# Reading a minibinder interface, one mutant at a time

A tryptophan, the only one in the site, sits on a helix of the target, a gamma-glutamylcyclotransferase AIG2-like domain-containing protein from a marine sediment metagenome. A 65-residue minibinder meets this site with its second and third helices. All structures and binding effects described here are computed, and none has been measured.

Target sequence: MTKVLIFVYGSLMEGLKGHWMLEQEGVEKVGWGTIQGALVDLGAFPAAYPPEFCLECIGDIKGELYRVPENILRLLDRYEGADFHGGLYRRERVVVQASTHNAHWEDTVWVYFFNEGIATREGRVKDGDWRAHQVKARDSLTA

Starting binder: MPSSFFVNILKRNGASEETTREVLGILDDMIEQAYEEGDYELEDEYMDELLRLKQYYIRSFIRQQ

The predicted pose of the binder on its target:
């Protein structure tokens, strides 16, 4: 089965709410990496913007790399609303600076970018690090 | 039928961040359960209804910001 390389930066990351889709048969965690753009907190969920939609706020977005079979890619497209025109996210190919414990390389990956608006410094997630951002938000809740 | 329930919650309560996070969490749980209980077809109509409802709720939340 043909597999593709994806970069995830939000709820799909290991230990987060959407990660169950990447626990399906045939999915392999490759490592981690960074892409260029801006990560914004839209009030309950993350939105990544590619550099051409960033107003003076381009930086690193941190995330994880997975190799996924085609059926899981279709599941992710449905989940992100990237399988129809006017959905919340769109899937695009970009350069990633990829890493494992033993290697660092440059690759091309699929990423889900938010389909509306532009990124500014307002609402920008520190260091493009959604995992760290989520820990702070979660710690403020009762039980 | 689920869509009318969640749409009515949005209409009555507005789109506060706390309420939105709670609703999206419930919808995500229902989506995961629908996937696990389905026949593994990506054409599951119930799962698609939940996904579209989530998209609608998110778009409504953004519009109110």
């Amino acid at each position: 089965m043909t597999k593709v390389l994806i970069f995830v930066y939000g709820s799909l990351m290991e230990g987060l709410k959407g990660h169950w889709m990447l626990e399906q048969e045939g999915v392999e965690k490759v490592g981690w990496g960074t892409i260029q753009g801006a990560l914004v907190d839209l009030g309950a969920f993350p939105a990544a913007y590619p550099p051409e939609f960033c107003l003076e706020c381009i930086g690193d977005i941190k995330g994880e790399l997975y190799r996924v079979p085609e059926n899981i890619l279709r599941l992710l497209d449905r989940y992100e609303g990237a399988d129809f025109h006017g959905g919340l996210y769109r899937r695009e190919r970009v350069v990633v600076q990829a890493s494992t414990h033993n290697a660092h390389w440059e690759d091309t990956v699929w990423v889900y970018f938010f389909n509306e608006g532009i990124a500014t410094r307002e609402g920008r997630v520190k260091d493009g690090d959604w995992r760290a951002h989520q820990v702070k938000a979660r710690d403020s809740l009762t039980a | 039928m689920p869509s009318s329930f969640f749409v009515n919650i949005l209409k009555r309560n507005g789109a506060s961040e706390e309420t939105t996070r709670e609703v999206l969490g419930i919808l995500d749980d229902m989506i995961e359960q629908a996937y696990e209980e389905g026949d593994y077809e990506l054409e599951d109509e119930y799962m698609d209804e939940l996904l579209r409802l989530k998209q609608y709720y998110i778009r409504s939340f953004i519009r109110q910001q």

Each mutant carries replacements in the binder and is compared with the parent sequence, meaning the best design so far.

## The loop from target L42 to F45

What happens with Y57H, which replaces a helix 3 tyrosine that has no lasting contact with the target?

The result is a large predicted gain, and this mutant becomes the parent sequence. H57 hydrogen-bonds to the backbone of target L42 and G43 and rests against G43 and F45. The binder also shifts, bringing its M47 against target R78 and Y79 as its L51 leaves them. Histidine's compact, polar ring probably reaches backbone groups that tyrosine cannot.

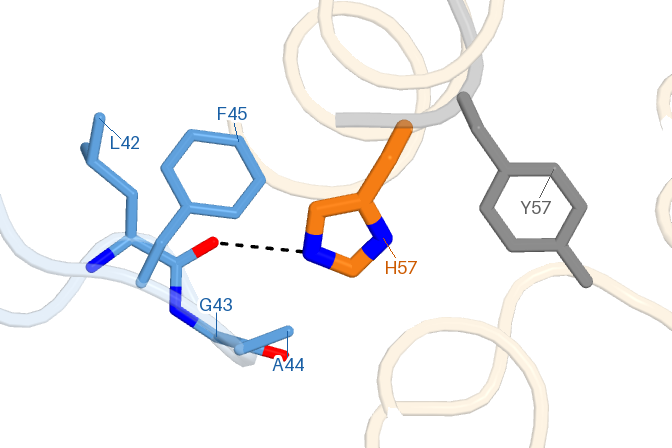
Y57H beside target L42, G43 and F45, with the old binder laid onto the new pose, the old side chain gray, the new one orange and target residues blue. Only one of the repeated predictions is pictured each time, with dashes for its possible hydrogen bonds; a bond that most other predictions lack is treated as absent in the text.

## Target K17, W20 and the L42 loop

D28, in helix 2, touches target K17 and hydrogen-bonds to Y79. Does the extra reach of D28E matter?

Predicted binding is essentially unchanged, and the parent sequence stays. E28 keeps the same contacts, so either length of acid appears to fit.

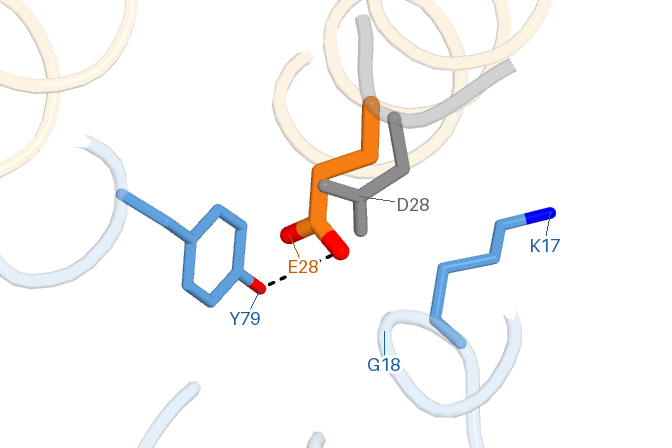
D28E with target K17, G18 and Y79.

Can F61H substitute for the helix 3 phenylalanine that lies against target L42 and G43?

The mutant is level by the score and is not kept. H61 makes no persistent contact, which suggests that the phenylalanine's packing contributes little.

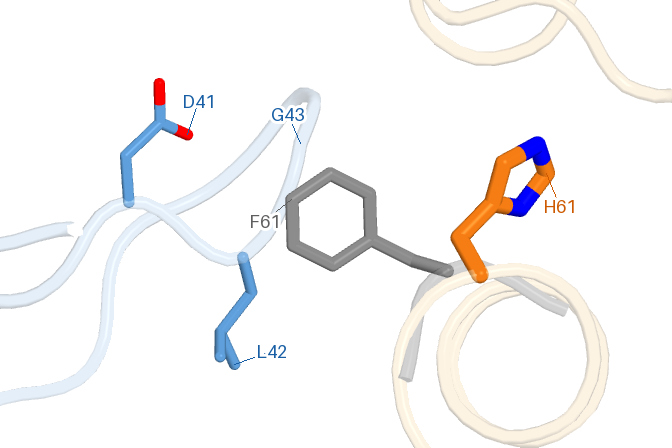
F61H near target D41, L42 and G43.

What if F61H comes with M30L and E32K in helix 2, where M30 has no regular target partner and E32 leans on target W20?

Again the prediction hardly moves, and nothing is carried forward. L30 stays out of contact, K32 still meets target W20, and H61 only grazes target L42. Position 32 may use its side-chain carbons more than its charge.

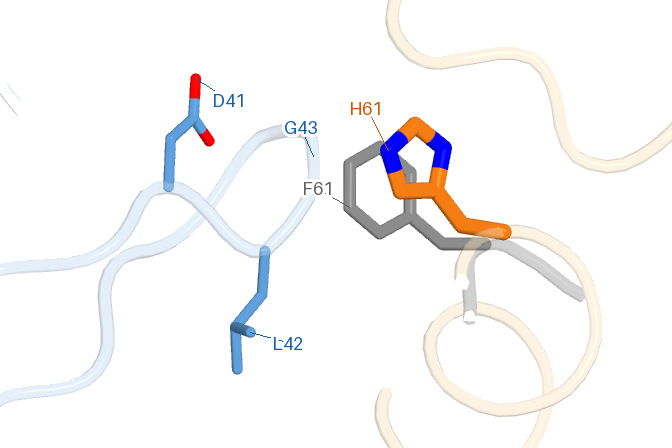
F61H in the triple mutant, with target D41, L42 and G43.

## Around target F45 and R78

Binder E32 touches target W20, while in helix 3, L51 meets target G81 and K54 lies along target F45 and L88. How does the combination of E32A, L51M and K54E fare?

It is predicted to weaken binding greatly and is dropped. No reliable bound arrangement emerges, so there are no new contacts to inspect. Exchanging lysine's long carbon chain for a shorter acid beside two hydrophobic residues could be costly, but the three replacements are not separated.

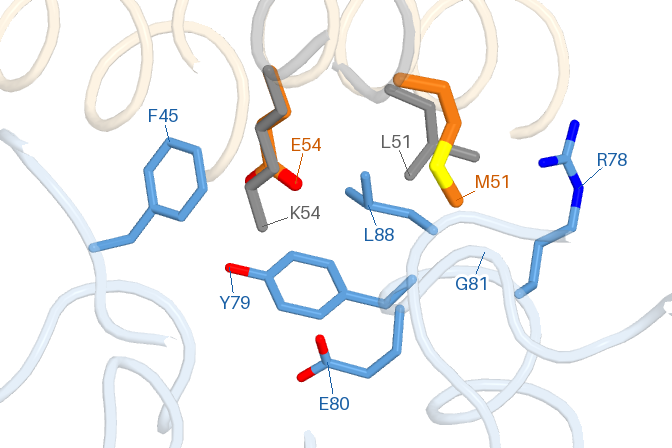
L51M and K54E laid onto the earlier design's pose, near target F45, G81 and L88.

What do L24M, G25D and D44N do together? In helix 2, L24 contacts target F45 and G25 just brushes target K17; in helix 3, D44 holds target R78 through a salt bridge and a backbone hydrogen bond.

They are predicted to stabilize the complex, and all three enter the parent sequence. M24 stays on target F45, D25 settles against target K17, and N44 trades the salt bridge for a hydrogen bond while keeping the backbone link. Methionine's flexibility or an acid near lysine may help, though neither is tested alone.

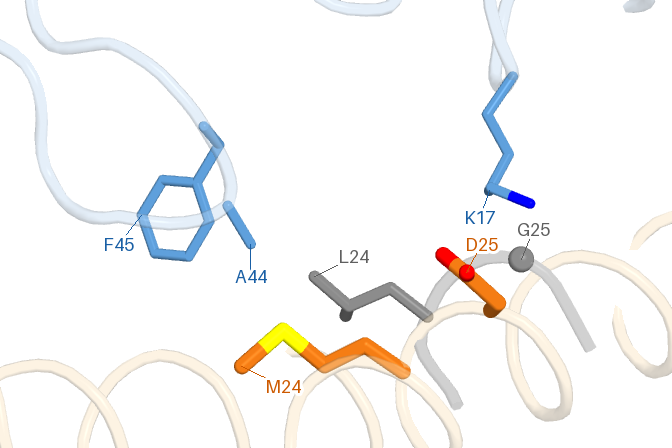
L24M and G25D with target K17, A44 and F45.

Binder E17 in helix 2 and E43 in helix 3 only skim target G43 and L75, respectively, while L51 now contacts target G81 and L88. What follows from E17Q, E43D and L51I?

A predicted loss follows, so the parent sequence stands. Q17 meets target G43, D43 loses contact, and I51 moves to target R78, Y79 and F84. In this shifted pose, binder N44 and M47 both let go of target R78, which may be the cost.

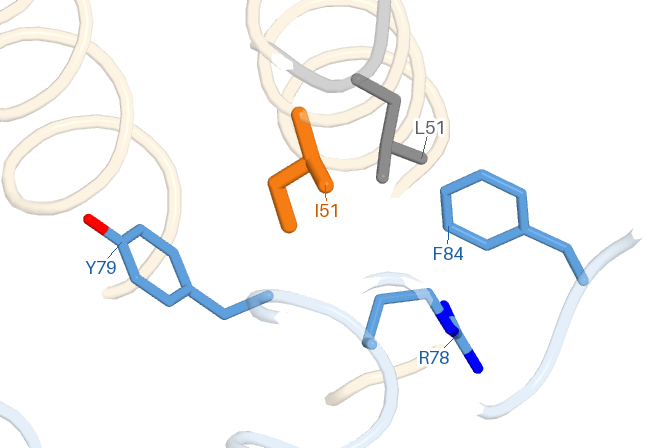
L51I with target R78, Y79 and F84, the old binder laid onto the new pose.

N44 hydrogen-bonds to target R78. Does restoring the charge with N44D alone change anything?

The score is about the same, and N44 remains. The salt bridge returns, so amide and acid both seem to suit this arginine. By inference, the earlier predicted gain owes more to L24M, G25D or both.

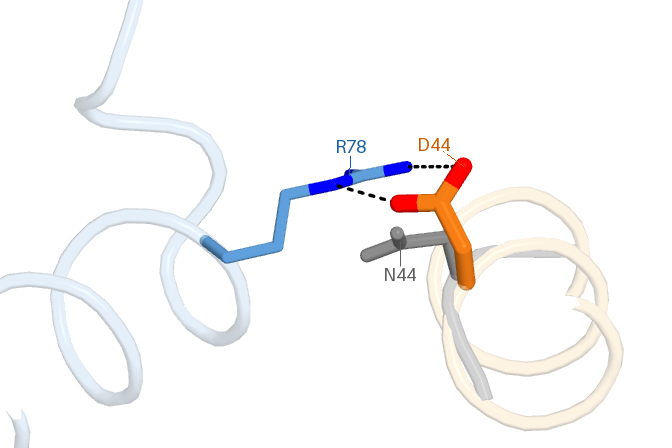
N44D beside target R78.

Suppose N44D is joined by K54E and R63Q. With K54 resting on target F45 and L88, and the binder's loop residue R63 hydrogen-bonded to target Y49, what do you expect?

This mutant is far inferior by the score and is discarded, having no dependable pose. Since N44D alone is tolerated, suspicion falls on the other two. K54E is common to both mutants without a reliable pose, which is suggestive but does not isolate it.

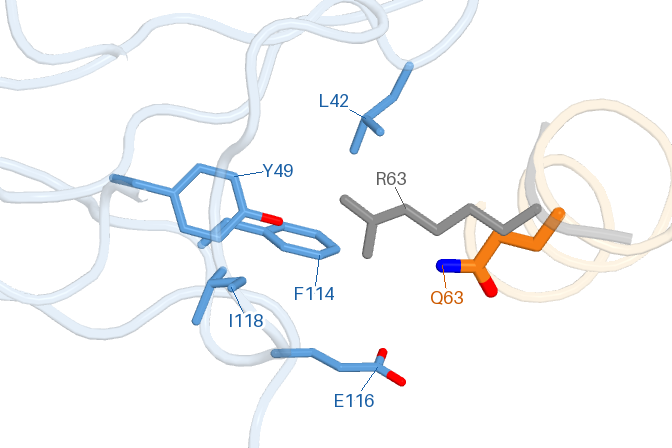
R63Q laid onto the earlier design's pose, near target Y49, F114 and E116.

How about N44S, K54Y and I58L? N44 bonds to target R78, K54 covers target F45 and L88, and I58, a turn farther along helix 3, nestles among target L42, F45 and F114.

The predicted loss is large, and none is kept. S44 scarcely reaches target R78, Y54 turns to hydrogen-bond with target Y79, and L58 contacts target F45 and L88 but neither L42 nor F114. Any of these disruptions could contribute.

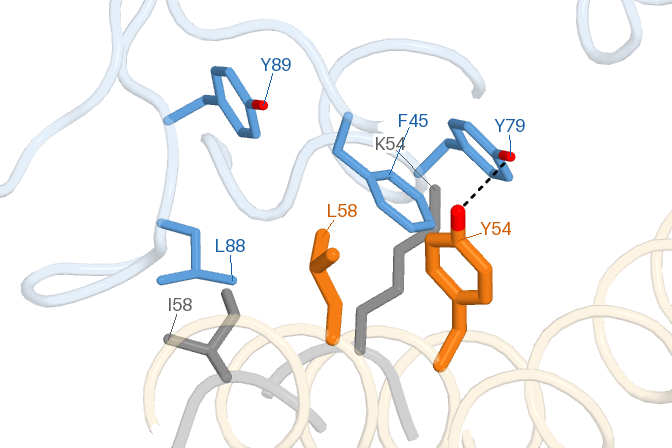
I58L and K54Y with target F45, Y79 and L88, the old binder laid onto the new pose.

## Target Y79 and K17

L50, in helix 3, sits against target Y79. What does pairing ring with ring through L50F do?

It is predicted to destabilize the complex, so leucine stays. F50 still touches target Y79, but elsewhere some contacts form and others vanish, including the bond from binder R63 to target Y49. The bulkier ring may disturb how the helix sits.

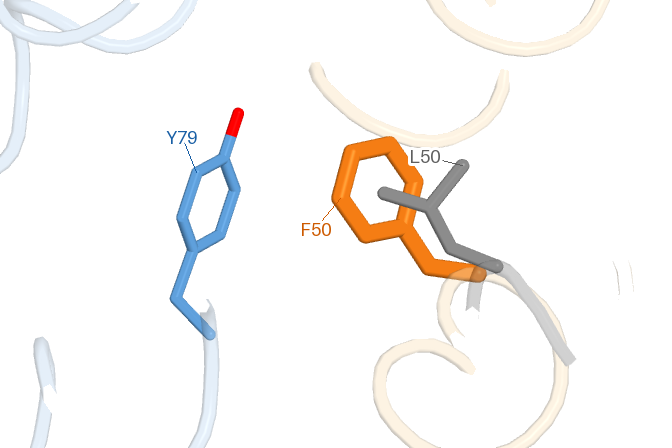
L50F beside target Y79.

Binder D25 and D28 both touch target K17, D28 bonds to target Y79, and N44 bonds to target R78. What comes of D25W, D28Y and N44D?

The mutant is inferior by the score and is set aside. Both new rings contact target K17, Y28 retains the bond to target Y79, and D44 forms its salt bridge. Removing two acids beside a lysine is a plausible cause, as is the added bulk.

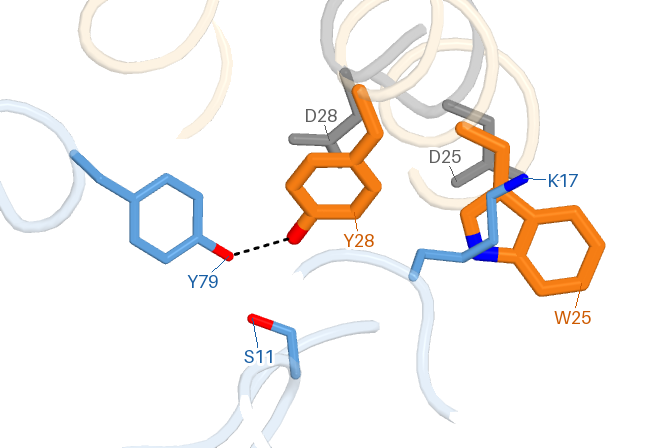
D28Y and D25W with target S11, K17 and Y79.

## The strand residues Y49 and F114 of the target

What is the effect of M24I, E32K and R63K, given that the old residues contact target F45, W20 and Y49, respectively?

Binding is predicted to weaken, and the parent sequence holds. K32 keeps its contact, but I24 only grazes target A44 and F45, and K63 loses the hydrogen bond. As E32K is tolerated in an earlier combination, the branched isoleucine and the missing guanidinium group are the likelier causes.

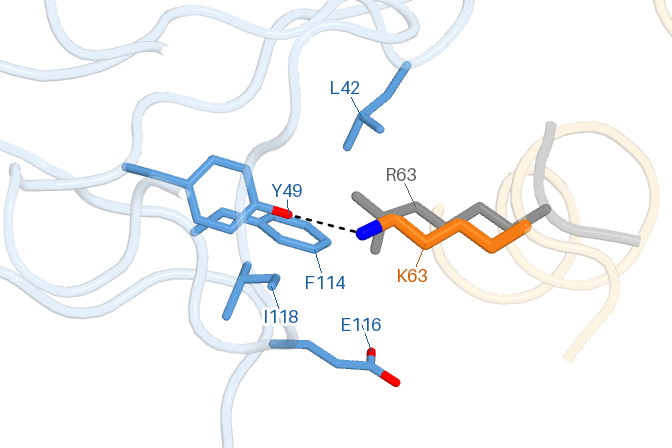
R63K near target Y49, F114 and E116.

I58 touches target L42, F45 and F114. Does trimming one carbon with I58V register?

There is no clear predicted change, and isoleucine is retained. V58 keeps target L42 and F45 but no longer reaches F114. That contact may be dispensable, or offset by rearrangements elsewhere.

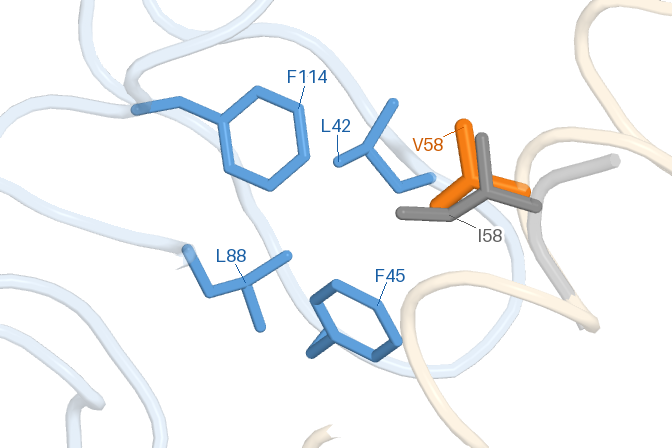
I58V among target L42, F45, L88 and F114.

## Target W20, L88 and the R78 helix

E32 lies against target W20. What happens when E32I offers that ring a hydrophobic partner?

The two designs score alike, so E32 stays. Isoleucine makes the same contact as glutamate and lysine, suggesting an undemanding position.

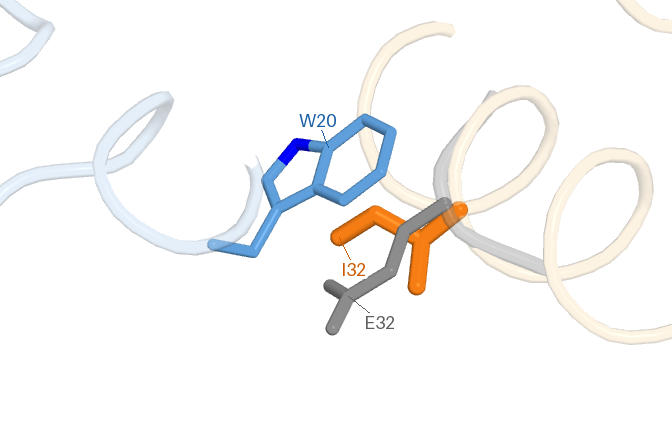
E32I beside target W20.

Q55, in helix 3, makes only glancing contact with target L88. Does adding a charge through Q55E matter?

Predicted binding holds steady, and the replacement is not adopted. E55 is just as marginal, probably too loosely engaged for its charge to count.

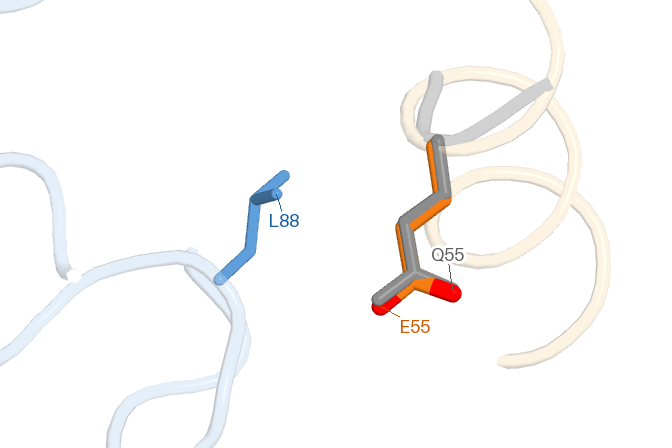
Q55E beside target L88.

Binder E32 meets target W20, M47 in helix 3 spans target R78 and Y79, and L50 also touches target Y79. Where do E32W, M47R and L50E lead?

They lead to a large predicted loss and are rejected. W32 and E50 keep their partners, but R47 only brushes target W20, M21, L75 and R78, and binder D28 loses target K17 and Y79. Charging two hydrophobic packing positions, one with a positive charge beside target R78, probably hurts, although the bulk of W32 may share the blame.

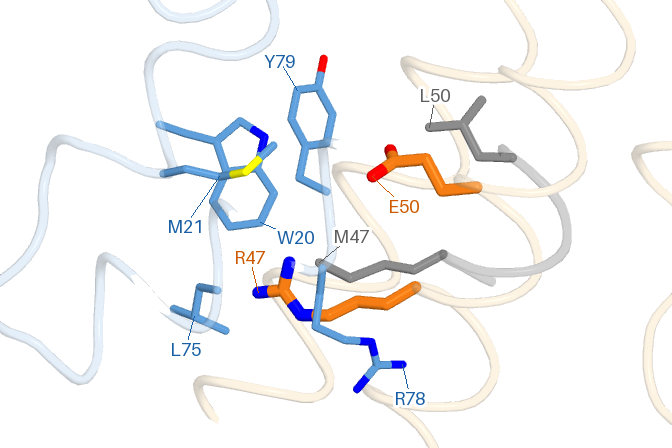
M47R and L50E with target W20, L75, R78 and Y79.

## The whole interface

The best design overall carries L24M, G25D, D44N and Y57H. It is far superior to the start by the score, and its interface is confidently predicted.

Final binder: MPSSFFVNILKRNGASEETTREVMDILDDMIEQAYEEGDYELENEYMDELLRLKQYHIRSFIRQQ

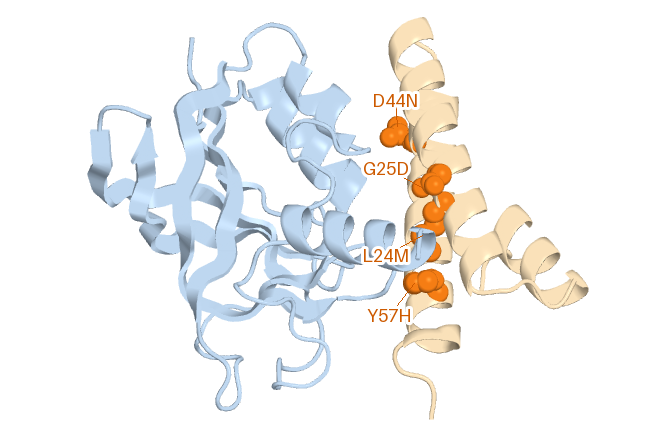
The final complex, with the target pale blue, the binder pale orange and side chains that differ from the start as orange spheres.

The predictions most clearly favor histidine at binder position 57, bonded to the backbone of target L42. They favor leucine over phenylalanine at 50, against target Y79. Combined replacements suggest keeping methionine at 24 and lysine at 54 against target F45, methionine at 47 against target R78 and Y79, acids at 25 and 28 near target K17, and arginine at 63 for target Y49.

Binder position 44 accepts asparagine or aspartate for target R78, position 58 accepts isoleucine or valine, and 32, 55 and 61 allow some freedom. The predictions disfavor combinations that replace binder K54, put charges at 47 and 50, or crowd target K17 with aromatic rings.